Researcher: The target is a CBS domain-containing protein from Actinomycetes, possibly just one domain of it: MVADPKTLPSHASVTAARDAFADEHVHLLLLVEGRELVGTLTRDDLAGEHPPQMSALDLATLEGRVIAPDVPLDEAGARMRDTGRRRLAVVDGEGRLLGLLCLKRHGRGFCTAEDLASRRSSQA

The starting nanobody is: EVQLQESGGGLVQAGGSLRLSCAASGRTSSILGMGWFRQAPGKEREFVAEIWNKSGNTYYADSVKGRFTISRDNAKNTVYLQMNSLKPEDTAVYYCAATVRGDTVTRYWGQGTQVTVSS

The two are predicted to dock like this:
Amino acid sequence: MVADPKTLPSHASVTAARDAFADEHVHLLLLVEGRELVGTLTRDDLAGEHPPQMSALDLATLEGRVIAPDVPLDEAGARMRDTGRRRLAVVDGEGRLLGLLCLKRHGRGFCTAEDLASRRSSQA
Amino acid sequence: EVQLQESGGGLVQAGGSLRLSCAASGRTSSILGMGWFRQAPGKEREFVAEIWNKSGNTYYADSVKGRFTISRDNAKNTVYLQMNSLKPEDTAVYYCAATVRGDTVTRYWGQGTQVTVSS
């Protein structure tokens, strides 16, 4: 689990979110209000024509993109492989963002903070 | 699937008003936002107005700000476009659009309703 993932503020515009996705290594954007995770975005969520000043939060979702910190890692990995999702936000019972769970490309094992820093291709 | 039914178009004199309606049916719980686009003959479809469910925010094209107002009735899954101080330049087919969350975010379109503003 990456304990200090990159985030955007909850009021980020669609333009700001698209600018973040211009880096091809960015796969999941995390929208926060204080420490609370209020939304996530993929590149595909931003597809289509939208006003550039529009709030990115209006296109965001938490559904299927969050996991509790007490879920065992083997269970988490199985869920991520079954759904084809390589990134999940780790969120506690109060909605606070605790980190990012990243599944390695081959689907066996999880990325470490060092793996992401050295590669830069999997950072959310 | 989401289906959209527009109504309220017609012929009106410059300076007049019209109110468009768009009722959504089908998988309406997945709708993130609804709005209006328009297309005049020989021109590309252009954004007019949108209202978004989570924020309640509204967005307008510069050409209609202060004259058009978008609103929503959540209980009826219906959005309205109140068009005031109409100009001949507002003449177009007006399309309702719904932005919908599925596996990805996609936009669904109505059939369109004609608005004609005579000088």
């Amino acid at each position: 689990m990456v304990a200090d993932p990159k985030t955007l503020p909850s009021h980020a515009s669609v333009t700001a979110a698209r600018d973040a996705f211009a880096d091809e290594h960015v796969h999941l954007l995390l929208l926060v209000e204080g420490r609370e995770l209020v939304g996530t975005l993929t590149r595909d969520d931003l597809a289509g024509e939208h006003p550039p000043q529009m709030s990115a939060l209006d296109l965001a979702t938490l559904e299927g993109r969050v996991i509790a910190p007490d879920v065992p890692l083997d269970e988490a990995g199985a869920r991520m492989r079954d759904t084809g999702r390589r990134r999940l936000a780790v969120v506690d019972g109060e909605g606070r963002l605790l980190g990012l769970l990243c599944l390695k490309r081959h689907g066996r094992g999880f990325c470490t903070a060092e793996d992401l820093a050295s590669r830069r291709s999997s950072q959310a | 699937e989401v289906q959209l039914q527009e109504s309220g178009g017609g012929l009106v004199q410059a300076g007049g008003s019209l109110r468009l309606s768009c009722a959504a049916s089908g998988r309406t719980s997945s709708i993130l936002g609804m709005g209006w686009f328009r297309q005049a003959p020989g021109k590309e479809r252009e954004f007019v107005a949108e209202i978004w469910n989570k924020s309640g925010n509204t967005y307008y094209a510069d050409s209609v700000k202060g004259r058009f107002t978008i609103s929503r009735d959540n209980a009826k899954n219906t959005v309205y476009l109140q068009m005031n101080s109409l100009k001949p330049e507002d003449t177009a087919v007006y399309y309702c659009a719904a932005t919908v969350r599925g596996d990805t975010v996609t936009r669904y379109w109505g059939q369109g309703t004609q608005v004609t503003v005579s000088s």

How does it sit?

Modeller: The structures and binding effects here are all model predictions, not experimental findings. Numbering runs sequentially along each chain, not by an antibody scheme.

In the binder's CDR2 loop, Trp52 rests on target Met54, Asp58 and Leu59, Ser55 hydrogen-bonds to target Asp58, and Tyr59 meets target Gln53 through Ser55. In CDR3, Arg101 forms a salt bridge with target Asp45, Thr104 and Val105 lie against target Asp44 and Asp45 respectively, and Arg107 reaches target Glu49 and His50. Framework Phe47 covers target Pro51.

Researcher: Were the binder to carry phenylalanine in place of Tyr59, how would it fare?

Modeller: Likely far worse than the start. Tyr59 lies on target Gln53 and Met54 and hydrogen-bonds to the backbone of target Ser55. Phenylalanine lacks only the hydroxyl, suggesting that this group matters, though the variant cannot be placed reliably.

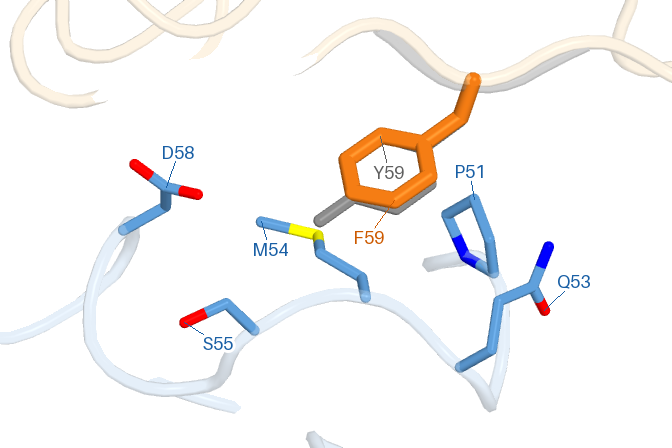
Phenylalanine in place of Tyr59, overlaid on the earlier pose, with the old side chain gray, the new one orange and target residues, including Met54 and Ser55, blue. Each close-up shows one of several predicted models, with close polar atoms joined by dashes; the text follows the consensus of the predictions, so the two can differ.

Researcher: Is threonine in place of Leu32, with serine in place of Thr104, an upgrade or a downgrade?

Modeller: A predicted upgrade, so this becomes the working design. Leu32 grazes target Asp58 and Leu59, whereas threonine makes no lasting contact. Ser104 only brushes target Asp44 and Asp45. The binder shifts, however: its Phe37 meets target Glu49, its Phe47 backbone bonds to that residue, and its Asn57 bonds to target Asp58. These gains may explain the result, but neither substitution can take sole credit.

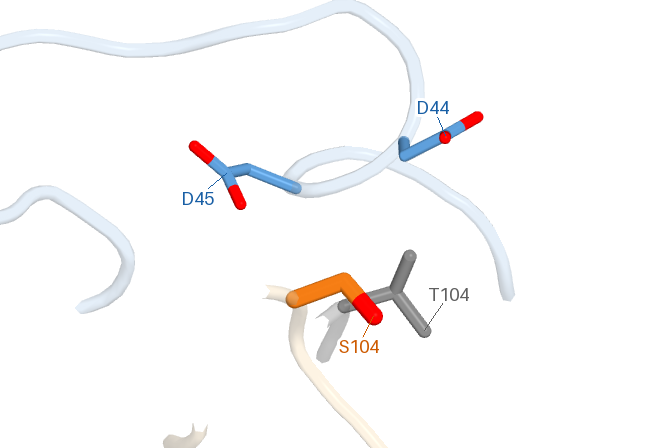
Serine in place of Thr104, with target Asp44 and Asp45.

Researcher: What happens with tyrosine in place of Asp103?

Modeller: Predicted binding deteriorates sharply. In the working design, Asp103 forms a salt bridge with target Arg85, and its backbone bonds to target Arg65. The variant has no dependable pose, but a bulky neutral ring plausibly suits this positive patch poorly.

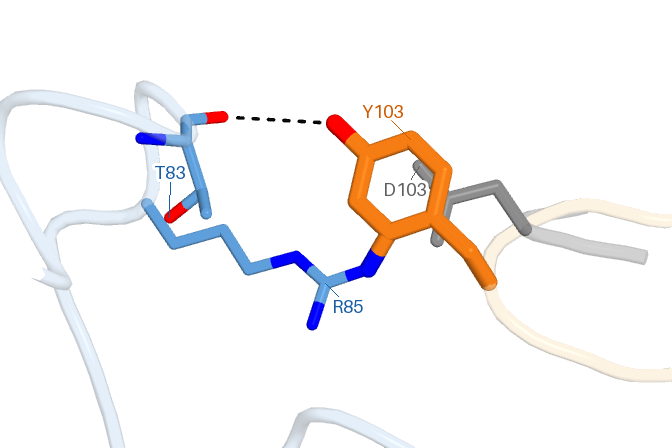
Tyrosine in place of Asp103, with target Thr83 and Arg85.

Researcher: Can alanine in place of Ser55, plus tyrosine in place of Arg107, out-bind the working design?

Modeller: No, it is predicted to fall far short, and its placement is uncertain. Alanine lacks the hydroxyl that bonds to target Asp58, and tyrosine may not reproduce arginine's bonds to target His50 and the Glu49 backbone. Either could be responsible.

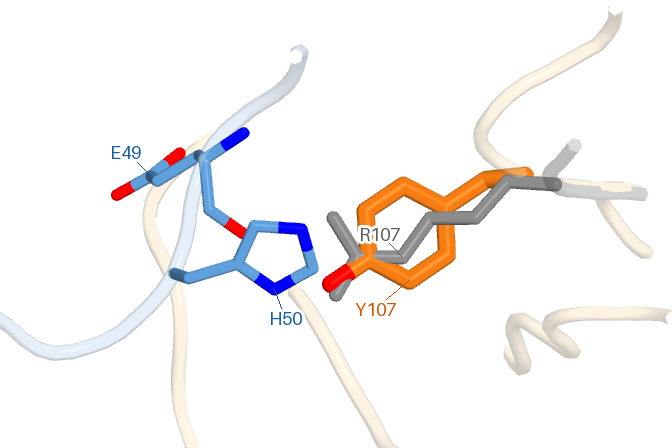
Tyrosine in place of Arg107, overlaid on the earlier pose beside target Glu49 and His50.

Researcher: Does alanine in place of Val105 weaken or strengthen binding?

Modeller: It weakens predicted binding. Valine sits against target Asp45, while alanine keeps no consistent contact, probably because a lone methyl group is too short.

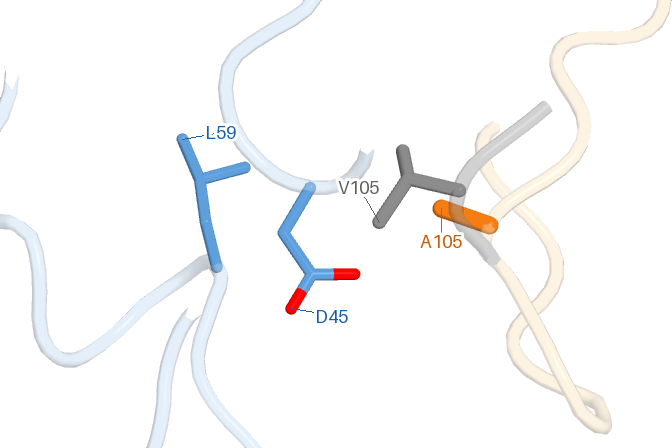
Alanine in place of Val105, with target Asp45 and Leu59.

Researcher: Evaluate lysine in place of Tyr59.

Modeller: It is expected to underperform the working design badly. Tyr59 now rests on target Pro51 and Met54 and bonds to target Asp58 and the target's Ser55 backbone. Lysine might in principle pair with that aspartate, but no trustworthy pose emerges. A flexible charged chain seems a poor substitute for a hydroxyl-bearing ring.

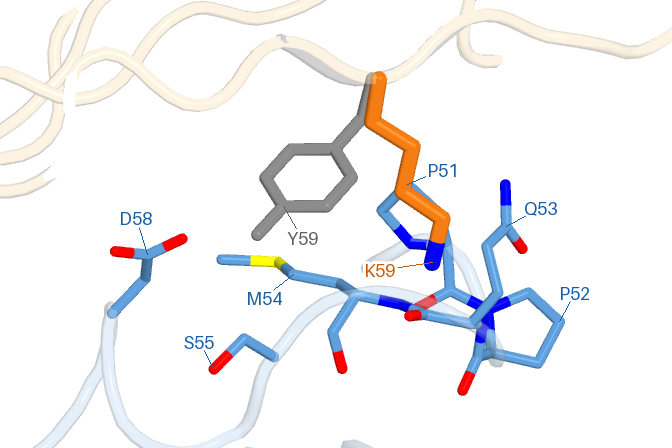
Lysine in place of Tyr59, overlaid on the earlier pose near target Pro51, Met54, Ser55 and Asp58.

Researcher: How would the binder fare with phenylalanine in place of Tyr59 and glutamate in place of Asp103?

Modeller: Likely far worse, with no settled pose in the prediction. The tyrosine hydroxyl is lost again, which could suffice. Glutamate keeps the charge that pairs with target Arg85, but this trial cannot tell us whether its extra length is tolerated.

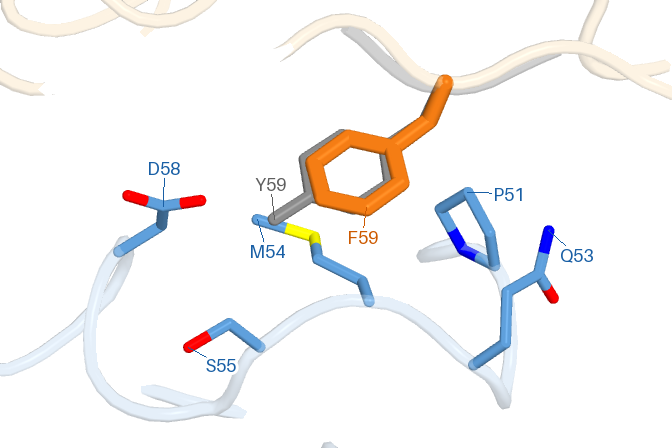
Phenylalanine in place of Tyr59, overlaid on the earlier pose near target Met54, Ser55 and Asp58.

Researcher: Is tyrosine in place of Trp52 an upgrade or a downgrade?

Modeller: A computed upgrade, and it is carried forward. Tyrosine covers the same target residues, Met54, Asp58 and Leu59. Meanwhile, binder Val105 gains contact with target Leu59 and bonds through its backbone to target Asp45. The smaller ring may let CDR3 settle closer.

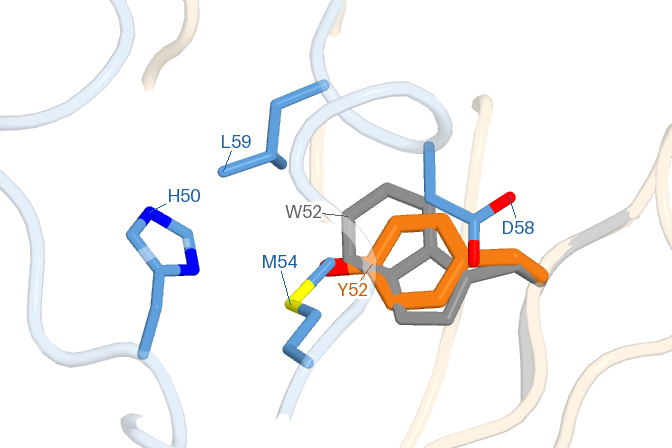
Tyrosine in place of Trp52, with target His50, Met54, Asp58 and Leu59.

Researcher: What happens with tryptophan back in place of Tyr52, and lysine in place of Ser104?

Modeller: Modelled binding deteriorates greatly. The binder sits differently: residue 52 leaves its patch for target Ser10, Glu33 and Val38, while residue 104 leaves target Asp44 and only skims Thr61. Tryptophan fits the original site in earlier designs, so lysine is suspect, though it is not tested alone.

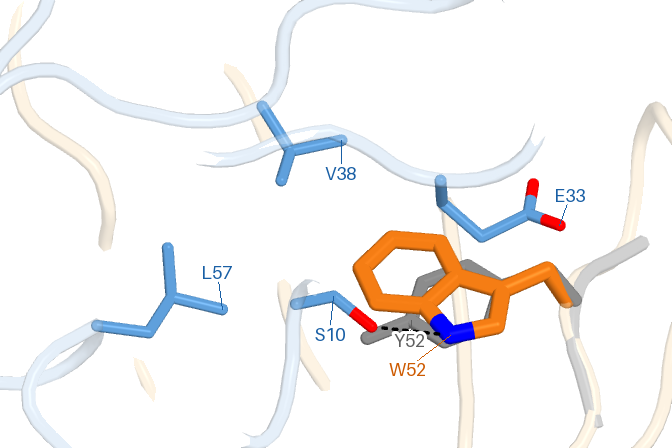
Tryptophan in place of Tyr52, with the old binder overlaid on the new pose near target Ser10, Glu33 and Val38.

Researcher: Can arginine in place of Ser55 out-bind the working design?

Modeller: No, it falls far short in the prediction. Serine's hydrogen bond to target Asp58 gives way to contact with target Leu57, and the binder's Val105 backbone loses its bond to target Asp45. Despite its complementary charge, arginine seems too long here.

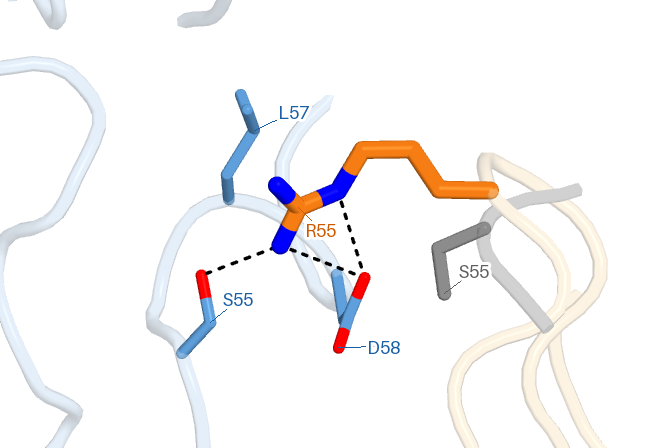
Arginine in place of binder Ser55, with target Ser55, Leu57 and Asp58.

Researcher: Do arginine in place of Tyr52 and tyrosine in place of Arg107 weaken or strengthen binding?

Modeller: Together they greatly weaken predicted binding. Arg52 still meets target Met54 and Asp58, bonding to the latter's backbone, but loses Leu59. Tyr107 touches target Gly48 and keeps the Glu49 backbone bond, while target His50 bonds to binder Glu50 instead. Binder Asp103 loses target Arg65 and Arg85, and binder Ser104 loses target Asp44. That loosening of CDR3 may outweigh the gains, with neither substitution singled out.

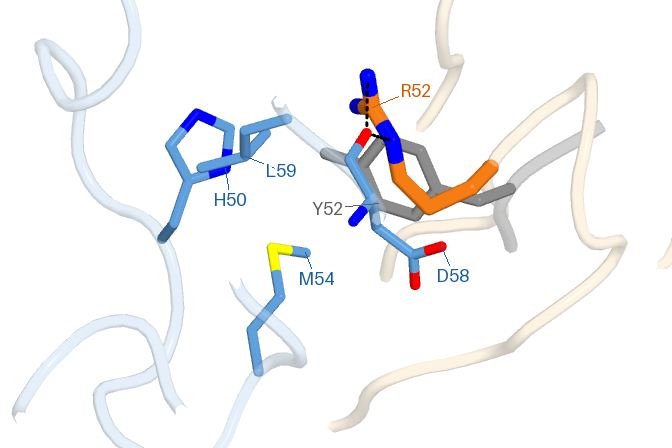
Arginine in place of Tyr52, with target His50, Met54, Asp58 and Leu59.

Researcher: Evaluate isoleucine in place of Thr99.

Modeller: It is predicted to underperform by a wide margin. Threonine's faint contact with target Leu59 disappears, as does the bond from the binder's Val105 backbone to target Asp45. Those losses hardly explain so large a drop; perhaps threonine supports the loop's shape.

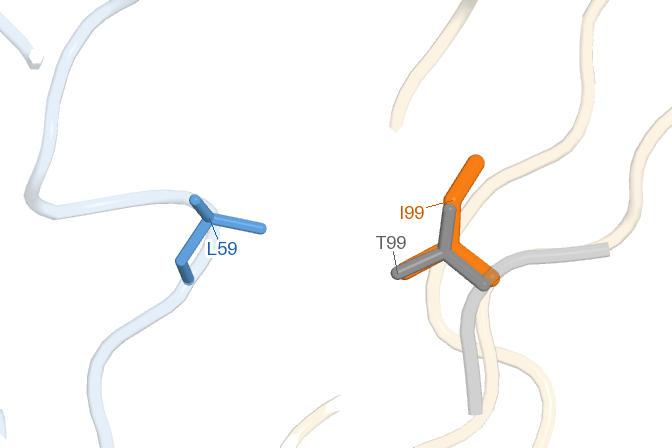
Isoleucine in place of Thr99, with target Leu59.

Researcher: Were the binder to carry arginine in place of both Ser104 and Val105, how would it fare?

Modeller: Likely far worse, and no convincing pose is predicted. The existing residues fit against target Asp44, Asp45 and Leu59. Although the aspartates offer opposite charge, there may be too little room for long side chains.

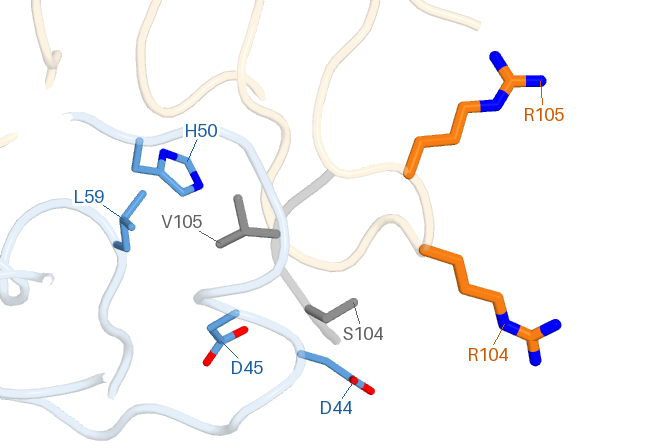
Arginine in place of Ser104 and Val105, overlaid on the earlier pose near target Asp44, Asp45 and Leu59.

Researcher: Is leucine back in place of Thr32 an upgrade or a downgrade?

Modeller: A predicted upgrade, and it is kept. Leucine reaches target Leu59, a hydrophobic pairing that threonine lacks. This hints that Ser104 drove the earlier paired gain, although binder residue 52 has changed since then.

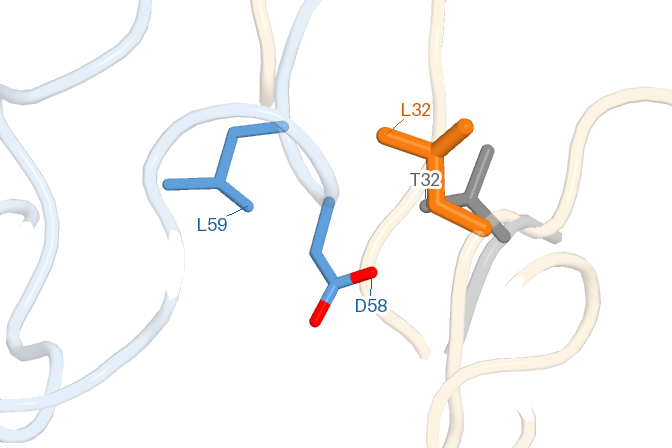
Leucine in place of Thr32, with target Asp58 and Leu59.

Researcher: What happens with serine in place of Tyr59?

Modeller: Expected binding deteriorates steeply, leaving the pose unresolved. Tyrosine lies on target Met54 and bonds to the target's Asp58 and Ser55 backbone. Serine has a hydroxyl too, but presumably lacks the ring's reach and surface.

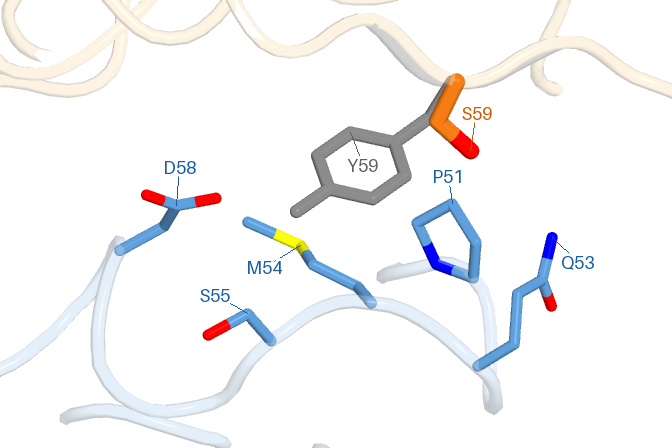
Serine in place of Tyr59, overlaid on the earlier pose near target Met54, Ser55 and Asp58.

Researcher: Which design is best overall?

Modeller: The one with tyrosine in place of Trp52 and serine in place of Thr104, with Leu32 restored. Its interface is confidently modelled, and it is predicted to bind far better than the start: EVQLQESGGGLVQAGGSLRLSCAASGRTSSILGMGWFRQAPGKEREFVAEIYNKSGNTYYADSVKGRFTISRDNAKNTVYLQMNSLKPEDTAVYYCAATVRGDSVTRYWGQGTQVTVSS

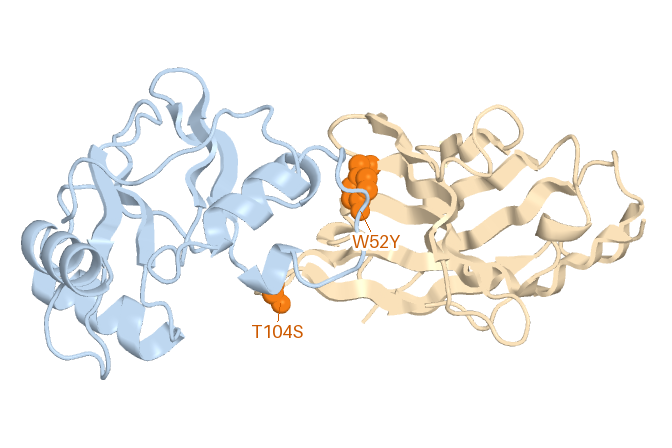
The final complex, with the target pale blue, the binder pale orange and its changed side chains, Tyr52 and Ser104, as orange spheres.

Researcher: What does this target want from a binder?

Modeller: Around target Met54, Asp58 and Leu59, the predictions favor tyrosines at binder positions 52 and 59, hydrophobic Leu32, and small hydrogen-bonding residues at 55 and 57. In CDR3 they favor acidic Asp103 facing target Arg85, small Ser104 and branched Val105 against target Asp44 and Asp45, and threonine at 99.

The best design also keeps Arg101 paired with target Asp45, Arg107 bonded to target Glu49 and His50, and Phe37 and Phe47 on target Glu49 and Pro51, though no trial isolates these or Asn57.

The predictions argue against removing either the ring or the hydroxyl of binder Tyr59, shrinking Val105, or placing long positive side chains at 52, 55, 104 or 105 simply because target aspartates are near. Several of those warnings rest on paired substitutions, but at this acidic surface, fit appears to matter more than added charge.